The target is a pterin-binding domain-containing protein from Halobacteria, or possibly one domain of it: MNLKMAHEPNDADGLILNTLTEGRNSPQNLADKLDYSRQYVQNRLQLLNAAEFVENIGGGLYELTDKGRDEIGAPERDQLERVADALDEIEAAFERGDPEAARAALEQAQEAISDTNSND

The starting binder is a nanobody of 120 residues: EVQLVESGGGLVKPGGSLRLSCAASGFLGNVIVMAWFRQAPGKEREFVSAIASDGSINYADSVKGRFTISRDNAKNSLYLQMNSLRAEDTAVYYCAAAGLISPGSLVDYWGQGTLVTVSS

Predicted structure:
Amino acid sequence: MNLKMAHEPNDADGLILNTLTEGRNSPQNLADKLDYSRQYVQNRLQLLNAAEFVENIGGGLYELTDKGRDEIGAPERDQLERVADALDEIEAAFERGDPEAARAALEQAQEAISDTNSND
Amino acid sequence: EVQLVESGGGLVKPGGSLRLSCAASGFLGNVIVMAWFRQAPGKEREFVSAIASDGSINYADSVKGRFTISRDNAKNSLYLQMNSLRAEDTAVYYCAAAGLISPGSLVDYWGQGTLVTVSS
Repeated sequence: MNLKMAHEPNDADGLILNTLTEGRNSPQNLADKLDYSRQYVQNRLQLLNAAEFVENIGGGLYELTDKGRDEIGAPERDQLERVADALDEIEAAFERGDPEAARAALEQAQEAISDTNSND
Repeated sequence: EVQLVESGGGLVKPGGSLRLSCAASGFLGNVIVMAWFRQAPGKEREFVSAIASDGSINYADSVKGRFTISRDNAKNSLYLQMNSLRAEDTAVYYCAAAGLISPGSLVDYWGQGTLVTVSS
């Protein structure tokens, strides 16, 4: 018997969540990619879903939630998505007559472009 | 460290009911999900139901409408009310708790299991 003071972290959860940063995925494909059984991956996904790190979006597919992305420190959404979000806010700010919010959103777009180019 | 002790298993006829209990003790501060799993002879352990710290509940499709999970936070206890039992529900039922100890990594705590046998 392997006597342990505390339970070990479950490495499969991290691998599943990291794979889901690449896009929505199924229990079978995750199992094949990560070399686990489908039932084991399904069990992990049910626990991760209960923790709200992933969600079942139908058709047997799971995707990472915002909470799940924050939990694993996932890379920011790609540069295009961040710029697109900022452009949407610029438009909305002008429609409501708030040019200061539009300027702030423009700065956010510029920062998103900059962040992709900086090392760290 | 978390300790989990199941009780309430036994022999029951098809169509019958059982109520499983799981008493939790030890440090529970990082536990974000409590769950029931089961393992039939010769099969992999499978998810049955979970309840998150915010009260969200999930069920495996095979038990929806027949099983009810609940938790008593004052007693640190988890319950599974099992109704309309079928032969395929025969398994060792395990109480589980999942704690968040590092980014994207859950540590699992497991009880010893309690045997449920559904037989004529």

The site is mostly helical, with loops alongside. The nanobody's framework meets target Asn43, Gln46 and Leu47, while its CDR1 loop rests on Ala50, Ala51 and Phe53. CDR2 lies near target Glu52, and CDR3 reaches Asn10, Asp13, Arg44 and Glu71. Residues are numbered sequentially along each chain, without an antibody numbering scheme.

Each design mutates the best one so far, the incumbent, and is compared with it. All structures and outcomes here come from computational prediction, and none has been measured.

## Design 1: I32Q and N58S

Pairing I32Q in CDR1 with N58S in CDR2 is disfavored by the calculation. Binder Ile32 originally rests against target Ala51 and Phe53, while Asn58 grazes target Asn49 and Ala50. The variant cannot be placed reliably on the target. Losing a hydrophobic contact is a plausible cause, but the effects of the two mutations cannot be separated.

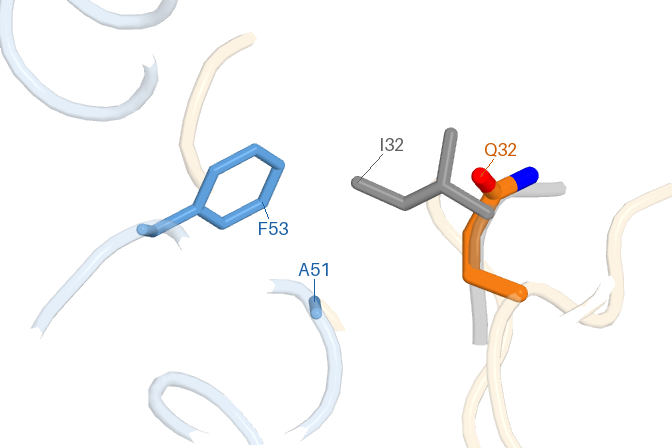
I32Q beside target Ala51 and Phe53, with the old side chain in gray, the new one in orange and target residues in blue. Dashes in these pictures mark polar contacts in a single prediction; some don't hold up in repeat predictions, and the text doesn't count them.

## Design 2: A52S

A52S in CDR2 makes little difference to the calculation. Serine, like alanine, only brushes target Ala50, and nearby binder Ser56 gains a hydrogen bond to target Glu52. An added hydroxyl seems to be tolerated without helping, and the starting design remains the incumbent.

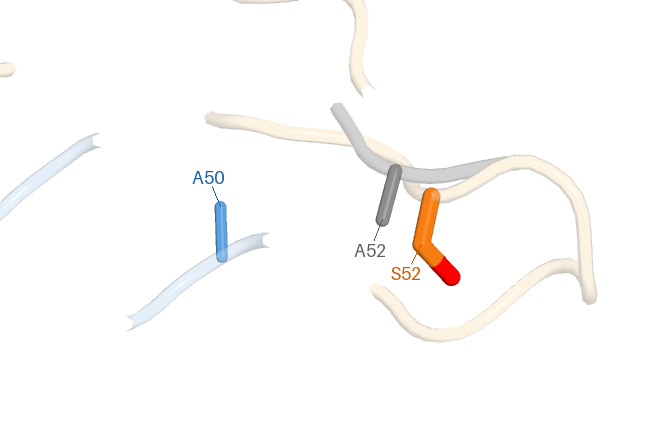
A52S next to target Ala50.

## Design 3: L106F

The calculation favors L106F in CDR3. Phenylalanine keeps leucine's backbone hydrogen bond with target Asn10 and its contact with Asp13, and also reaches Leu17 and Phe53. The larger ring probably covers hydrophobic surface that leucine leaves open. L106F is carried forward.

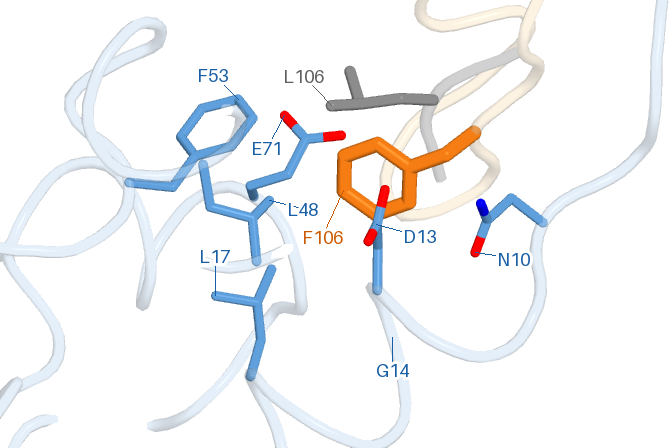
L106F among target Asn10, Asp13, Leu17 and Phe53.

## Design 4: A52V

A52V is disfavored by the calculation. Binder Ala52 has only a glancing contact with target Ala50, and the valine variant has no dependable modelled arrangement to inspect. Since serine is tolerated, valine's branched side chain may be too bulky for this part of CDR2.

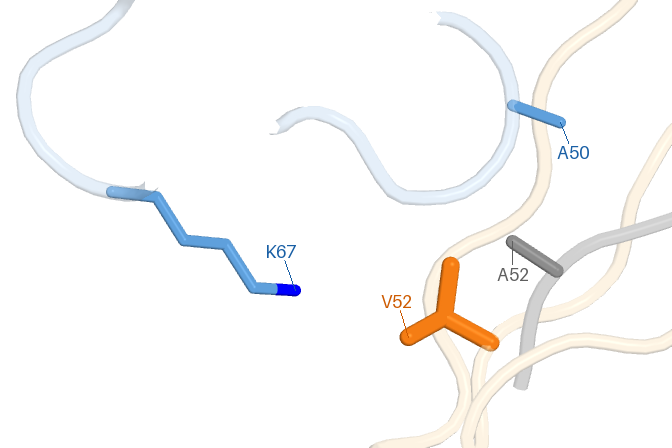
A52V with target Ala50 and Lys67.

## Design 5: V33E

The calculation strongly disfavors V33E in CDR1. Binder Val33 sits against target Ala50 and Ala51, and with glutamate there the binding geometry becomes uncertain. Alanine side chains offer nothing to balance a charge, so the likely cost is pressing a carboxylate onto a nonpolar surface.

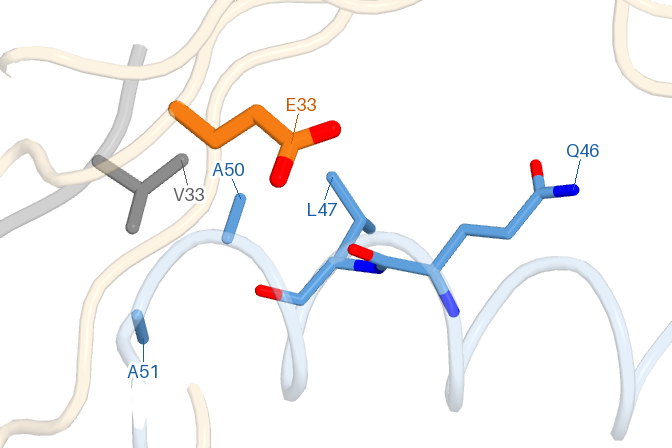
V33E near target Gln46, Leu47, Ala50 and Ala51.

## Design 6: D108Y

D108Y in CDR3 is strongly disfavored. Although close to the like charge of target Asp13, binder Asp108 forms a salt bridge with Arg44, a hydrogen bond to Asn10 and a backbone hydrogen bond with Glu8. The variant yields no trustworthy complex. Tyrosine cannot supply the salt bridge, and its ring may fit this polar network poorly.

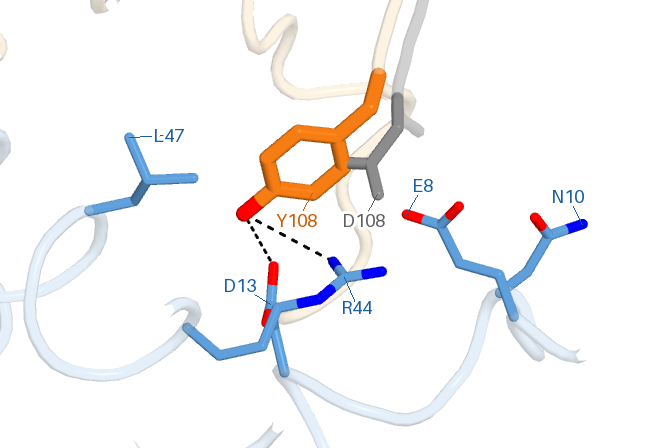
D108Y with target Glu8, Asn10, Asp13 and Arg44.

## Design 7: A98F

A98F in CDR3 is strongly favored by the calculation. Binder Ala98 makes no consistent contact, whereas Phe98 lies against target Asp13, Leu47 and Leu48. Binder Phe106 also gains contact with target Glu71. The ring appears to fill a gap beside the leucines, burying nonpolar surface that a methyl group cannot reach. The incumbent now carries A98F and L106F.

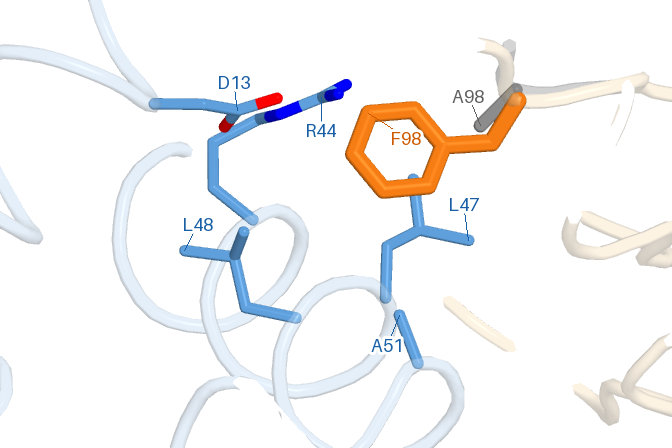
A98F among target Asp13, Arg44, Leu47 and Leu48.

## Design 8: S56N

With S56N in CDR2, the design comes out about level with the incumbent. Binder Ser56 skims target Glu52, while Asn56 hydrogen bonds to the backbone of target Ala50. Binder Asn58 gains a bond to the backbone of target Gln46, but Phe106 loses contact with target Glu71. These changes may offset one another, or the new bonds may simply replace bonds to water. The incumbent stays.

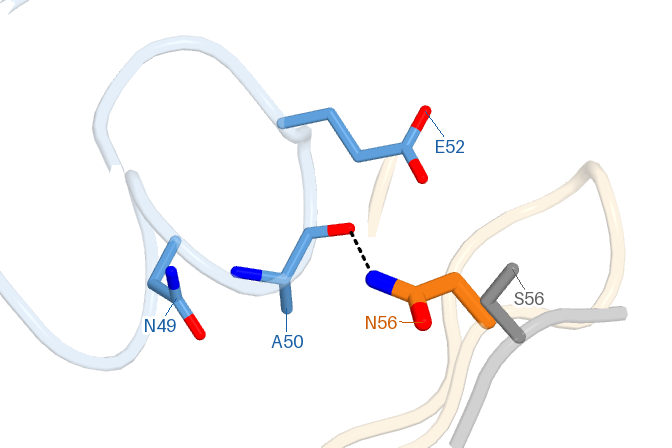
S56N beside target Asn49, Ala50 and Glu52.

## Design 9: F106N

The calculation strongly disfavors F106N. Asparagine preserves the backbone hydrogen bond with target Asn10 and adds a hydrogen bond to Asp13, but gives up the ring's packing against Asp13, Leu17, Phe53 and Glu71. Together with the leucine comparison, this suggests that hydrophobic coverage matters more here than an extra polar bond.

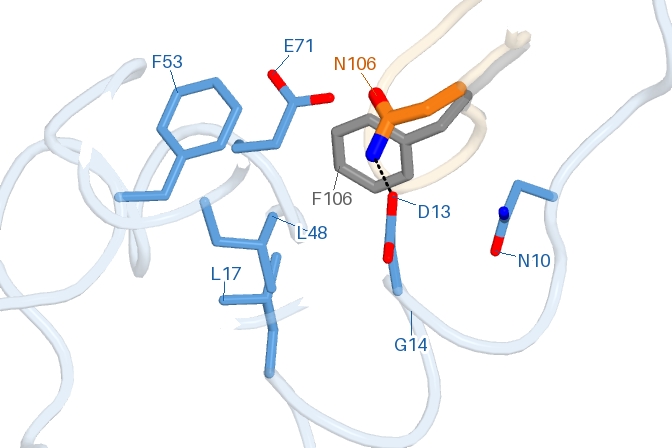
F106N with target Asn10, Asp13, Leu17, Phe53 and Glu71.

## Design 10: A52F

A52F is strongly disfavored. Alanine makes only marginal contact with target Ala50, and the phenylalanine variant cannot be positioned with confidence. The series at binder position 52 points to a size limit, since serine is neutral, valine is disfavored and phenylalanine is strongly so.

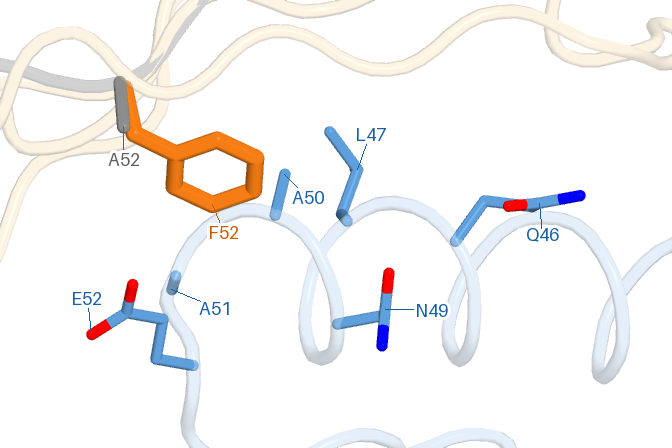
A52F laid onto the incumbent's pose, near target Asn49, Ala50, Ala51 and Glu52.

## Design 11: A50V

The calculation is essentially indifferent to A50V in CDR2. The binder's Ala50 scarcely reaches the target's Ala50, whereas valine packs against it. Binder Glu1 also picks up target His7, and Phe98 picks up target Ala51. The added contacts bring no clear benefit, and the mutation is not kept.

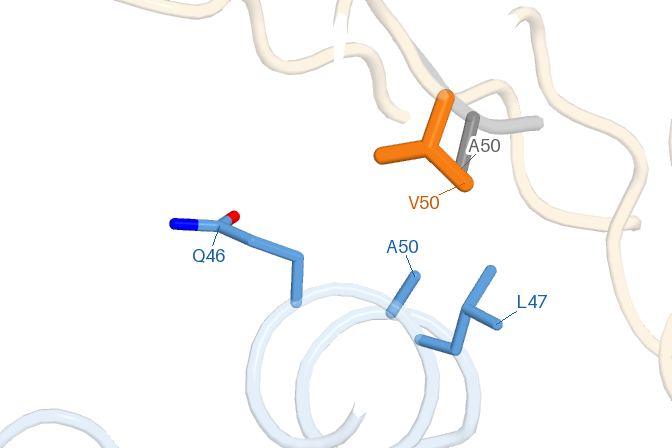
Binder mutation A50V opposite target Gln46, Leu47 and Ala50.

## Design 12: D54Y and F98R

Together, D54Y in CDR2 and F98R in CDR3 are strongly disfavored. Replacing binder Asp54 removes a negative charge near target Glu52, though tyrosine finds no lasting contact. Binder Arg98 forms a salt bridge with target Asp13 and still touches Leu47, but loses Leu48 and sits near the positive Arg44. Charge repulsion and poorer hydrophobic packing could explain the result, although D54Y may share the blame.

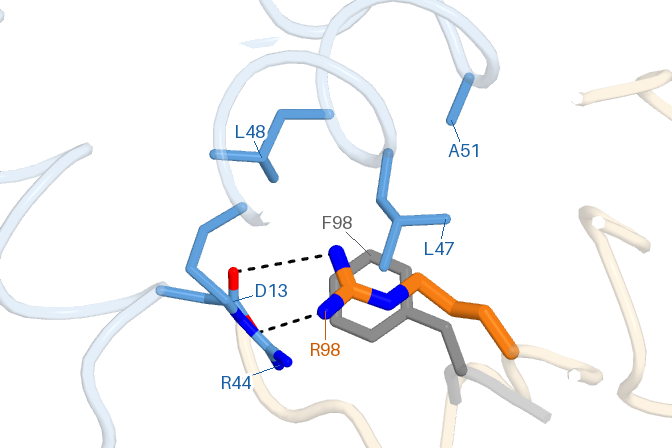
F98R among target Asp13, Arg44, Leu47 and Leu48.

## Design 13: A50F

A50F is strongly disfavored by the calculation. Like valine, phenylalanine turns a light touch on target Ala50 into packing, and binder Phe98 again gains target Ala51. These contacts do not explain the different outcomes. One possibility is that the site has room for valine but is strained by a ring.

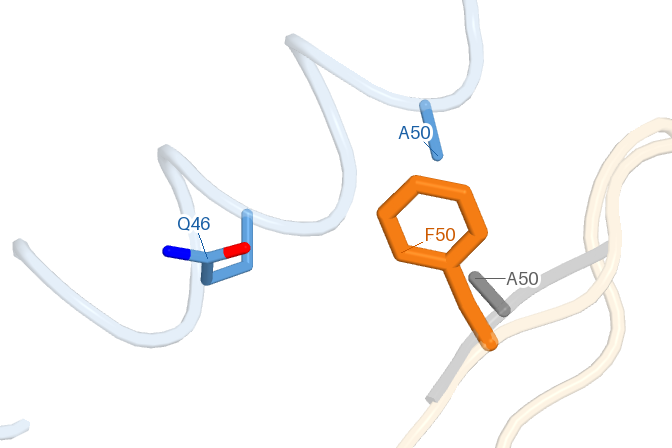
Binder mutation A50F opposite target Gln46 and Ala50.

## Design 14: S56N and L100R

The calculation favors S56N combined with L100R in CDR3. Binder Arg100 keeps leucine's packing against target Glu71 and adds a salt bridge to it. Binder Asn56 again bonds to the backbone of target Ala50, and Asn58 gains hydrogen bonds to the backbone and side chain of target Gln46.

Because S56N alone is neutral on the same incumbent, the arginine is the likely source of the gain, perhaps with help from Asn56. Its long chain and charged tip suit a glutamate partner. Both mutations join the incumbent.

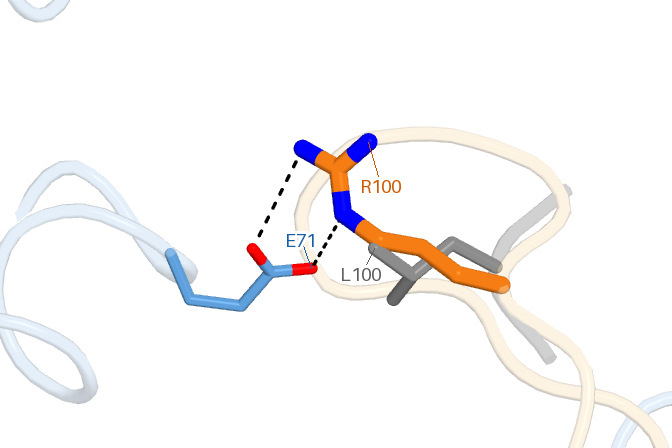
L100R beside target Glu71.

## Design 15: P103S and F106N

The CDR3 pair P103S and F106N is disfavored. Ser103 lacks proline's faint contact with target Glu71, and Asn106 again trades ring packing for a hydrogen bond to target Asp13. Contacts shift elsewhere too: binder Phe98, for example, leaves target Asp13 and Leu48 and meets Arg44. Losing Phe106 is the probable cause, given design 9. The penalty is milder here, but the incumbent also differs, so P103S cannot be credited with softening it.

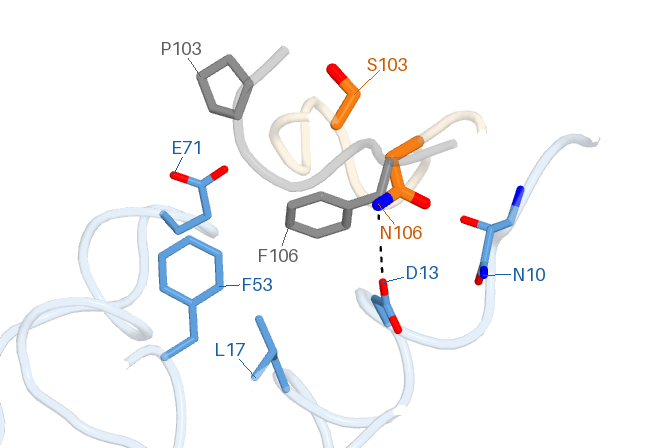
F106N and P103S with target Asn10, Asp13, Leu17, Phe53 and Glu71.

## Design 16: I32W

The calculation disfavors I32W. In the incumbent, binder Ile32 contacts target Phe53, whereas tryptophan also spreads over Leu47, Leu48 and Ala51. Some other contacts appear, but binder Val33 loses target Ala50, and Phe98 loses target Asp13 and Leu48. The large ring may be competing for space that its neighbors already use well.

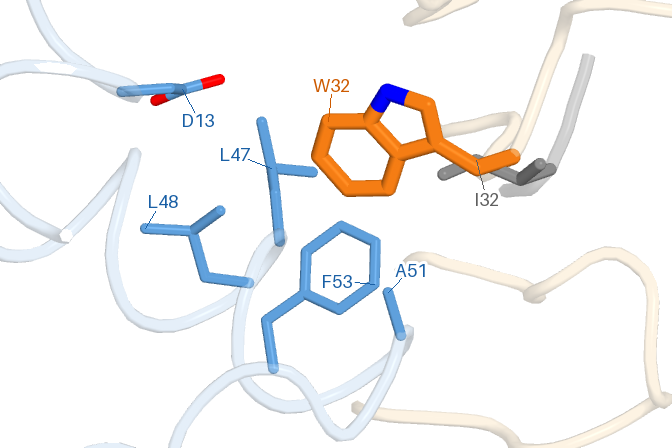
I32W near target Leu47, Leu48, Ala51 and Phe53.

## Design 17: D108P and Y109H

Combining D108P and Y109H in CDR3 is strongly disfavored. Pro108 touches target Arg44 but loses aspartate's salt bridge to it and the hydrogen bond to Asn10. Binder Phe106 also loses its backbone bond with target Asn10, and Asn58 its bonds to target Gln46. Neither tyrosine nor histidine at binder position 109 engages the target steadily. The lost charge and proline's constrained backbone are the likelier causes, though neither mutation is tested alone.

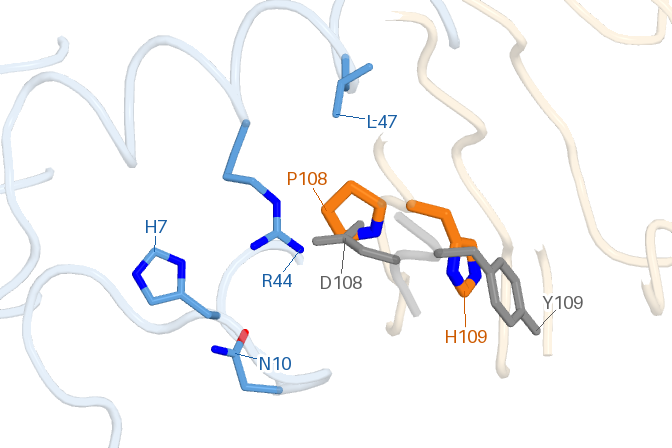
D108P and Y109H with target His7, Asn10, Arg44 and Leu47.

## What the predictions favor

The best of the series is design 14, which carries S56N, A98F, L100R and L106F. The calculation strongly favors it over the start, and its interface is predicted with confidence.

Its sequence is: EVQLVESGGGLVKPGGSLRLSCAASGFLGNVIVMAWFRQAPGKEREFVSAIASDGNINYADSVKGRFTISRDNAKNSLYLQMNSLRAEDTAVYYCAAFGRISPGSFVDYWGQGTLVTVSS

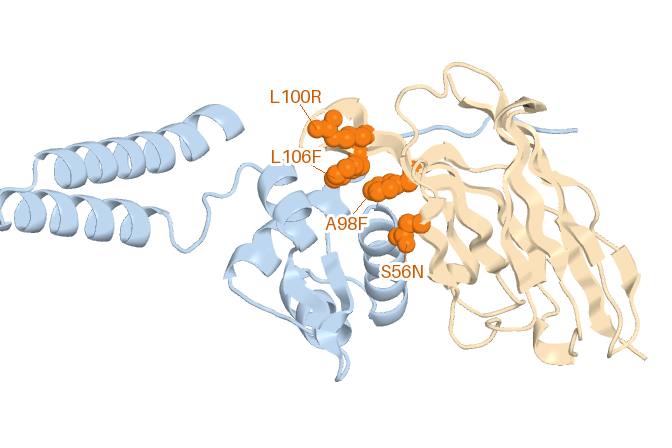
The whole final complex, with the target in pale blue, the binder in pale orange and the side chains that differ from the start as orange spheres.

Against this target, the predictions favor a CDR3 that combines aromatic packing with matched charges. Binder Phe98 covers target Leu47 and Leu48, while Phe106 reaches target Leu17 and Phe53 and holds a backbone bond with Asn10. Around these rings, binder Asp108 pairs with target Arg44, and binder Arg100 with target Glu71.

Outside CDR3, the predictions favor modest side chains in the loops. Hydrophobic Ile32 and Val33 on the binder suit the target's Ala50, Ala51 and Phe53 patch. Binder position 50 accepts alanine or valine, position 52 alanine or serine, and position 56 serine or asparagine. Framework Phe37 and Phe47 also rest on the target helix around Asn43, though no design tests them.

The changes to avoid on the binder are a negative charge at 33, tryptophan at 32, phenylalanine at 50, valine or phenylalanine at 52, loss of the aspartate at 108, and polar replacements for the ring at 106 and probably at 98. Added bulk is favored where it appears to fill an empty hydrophobic space, and extra contacts alone do not guarantee better predicted binding.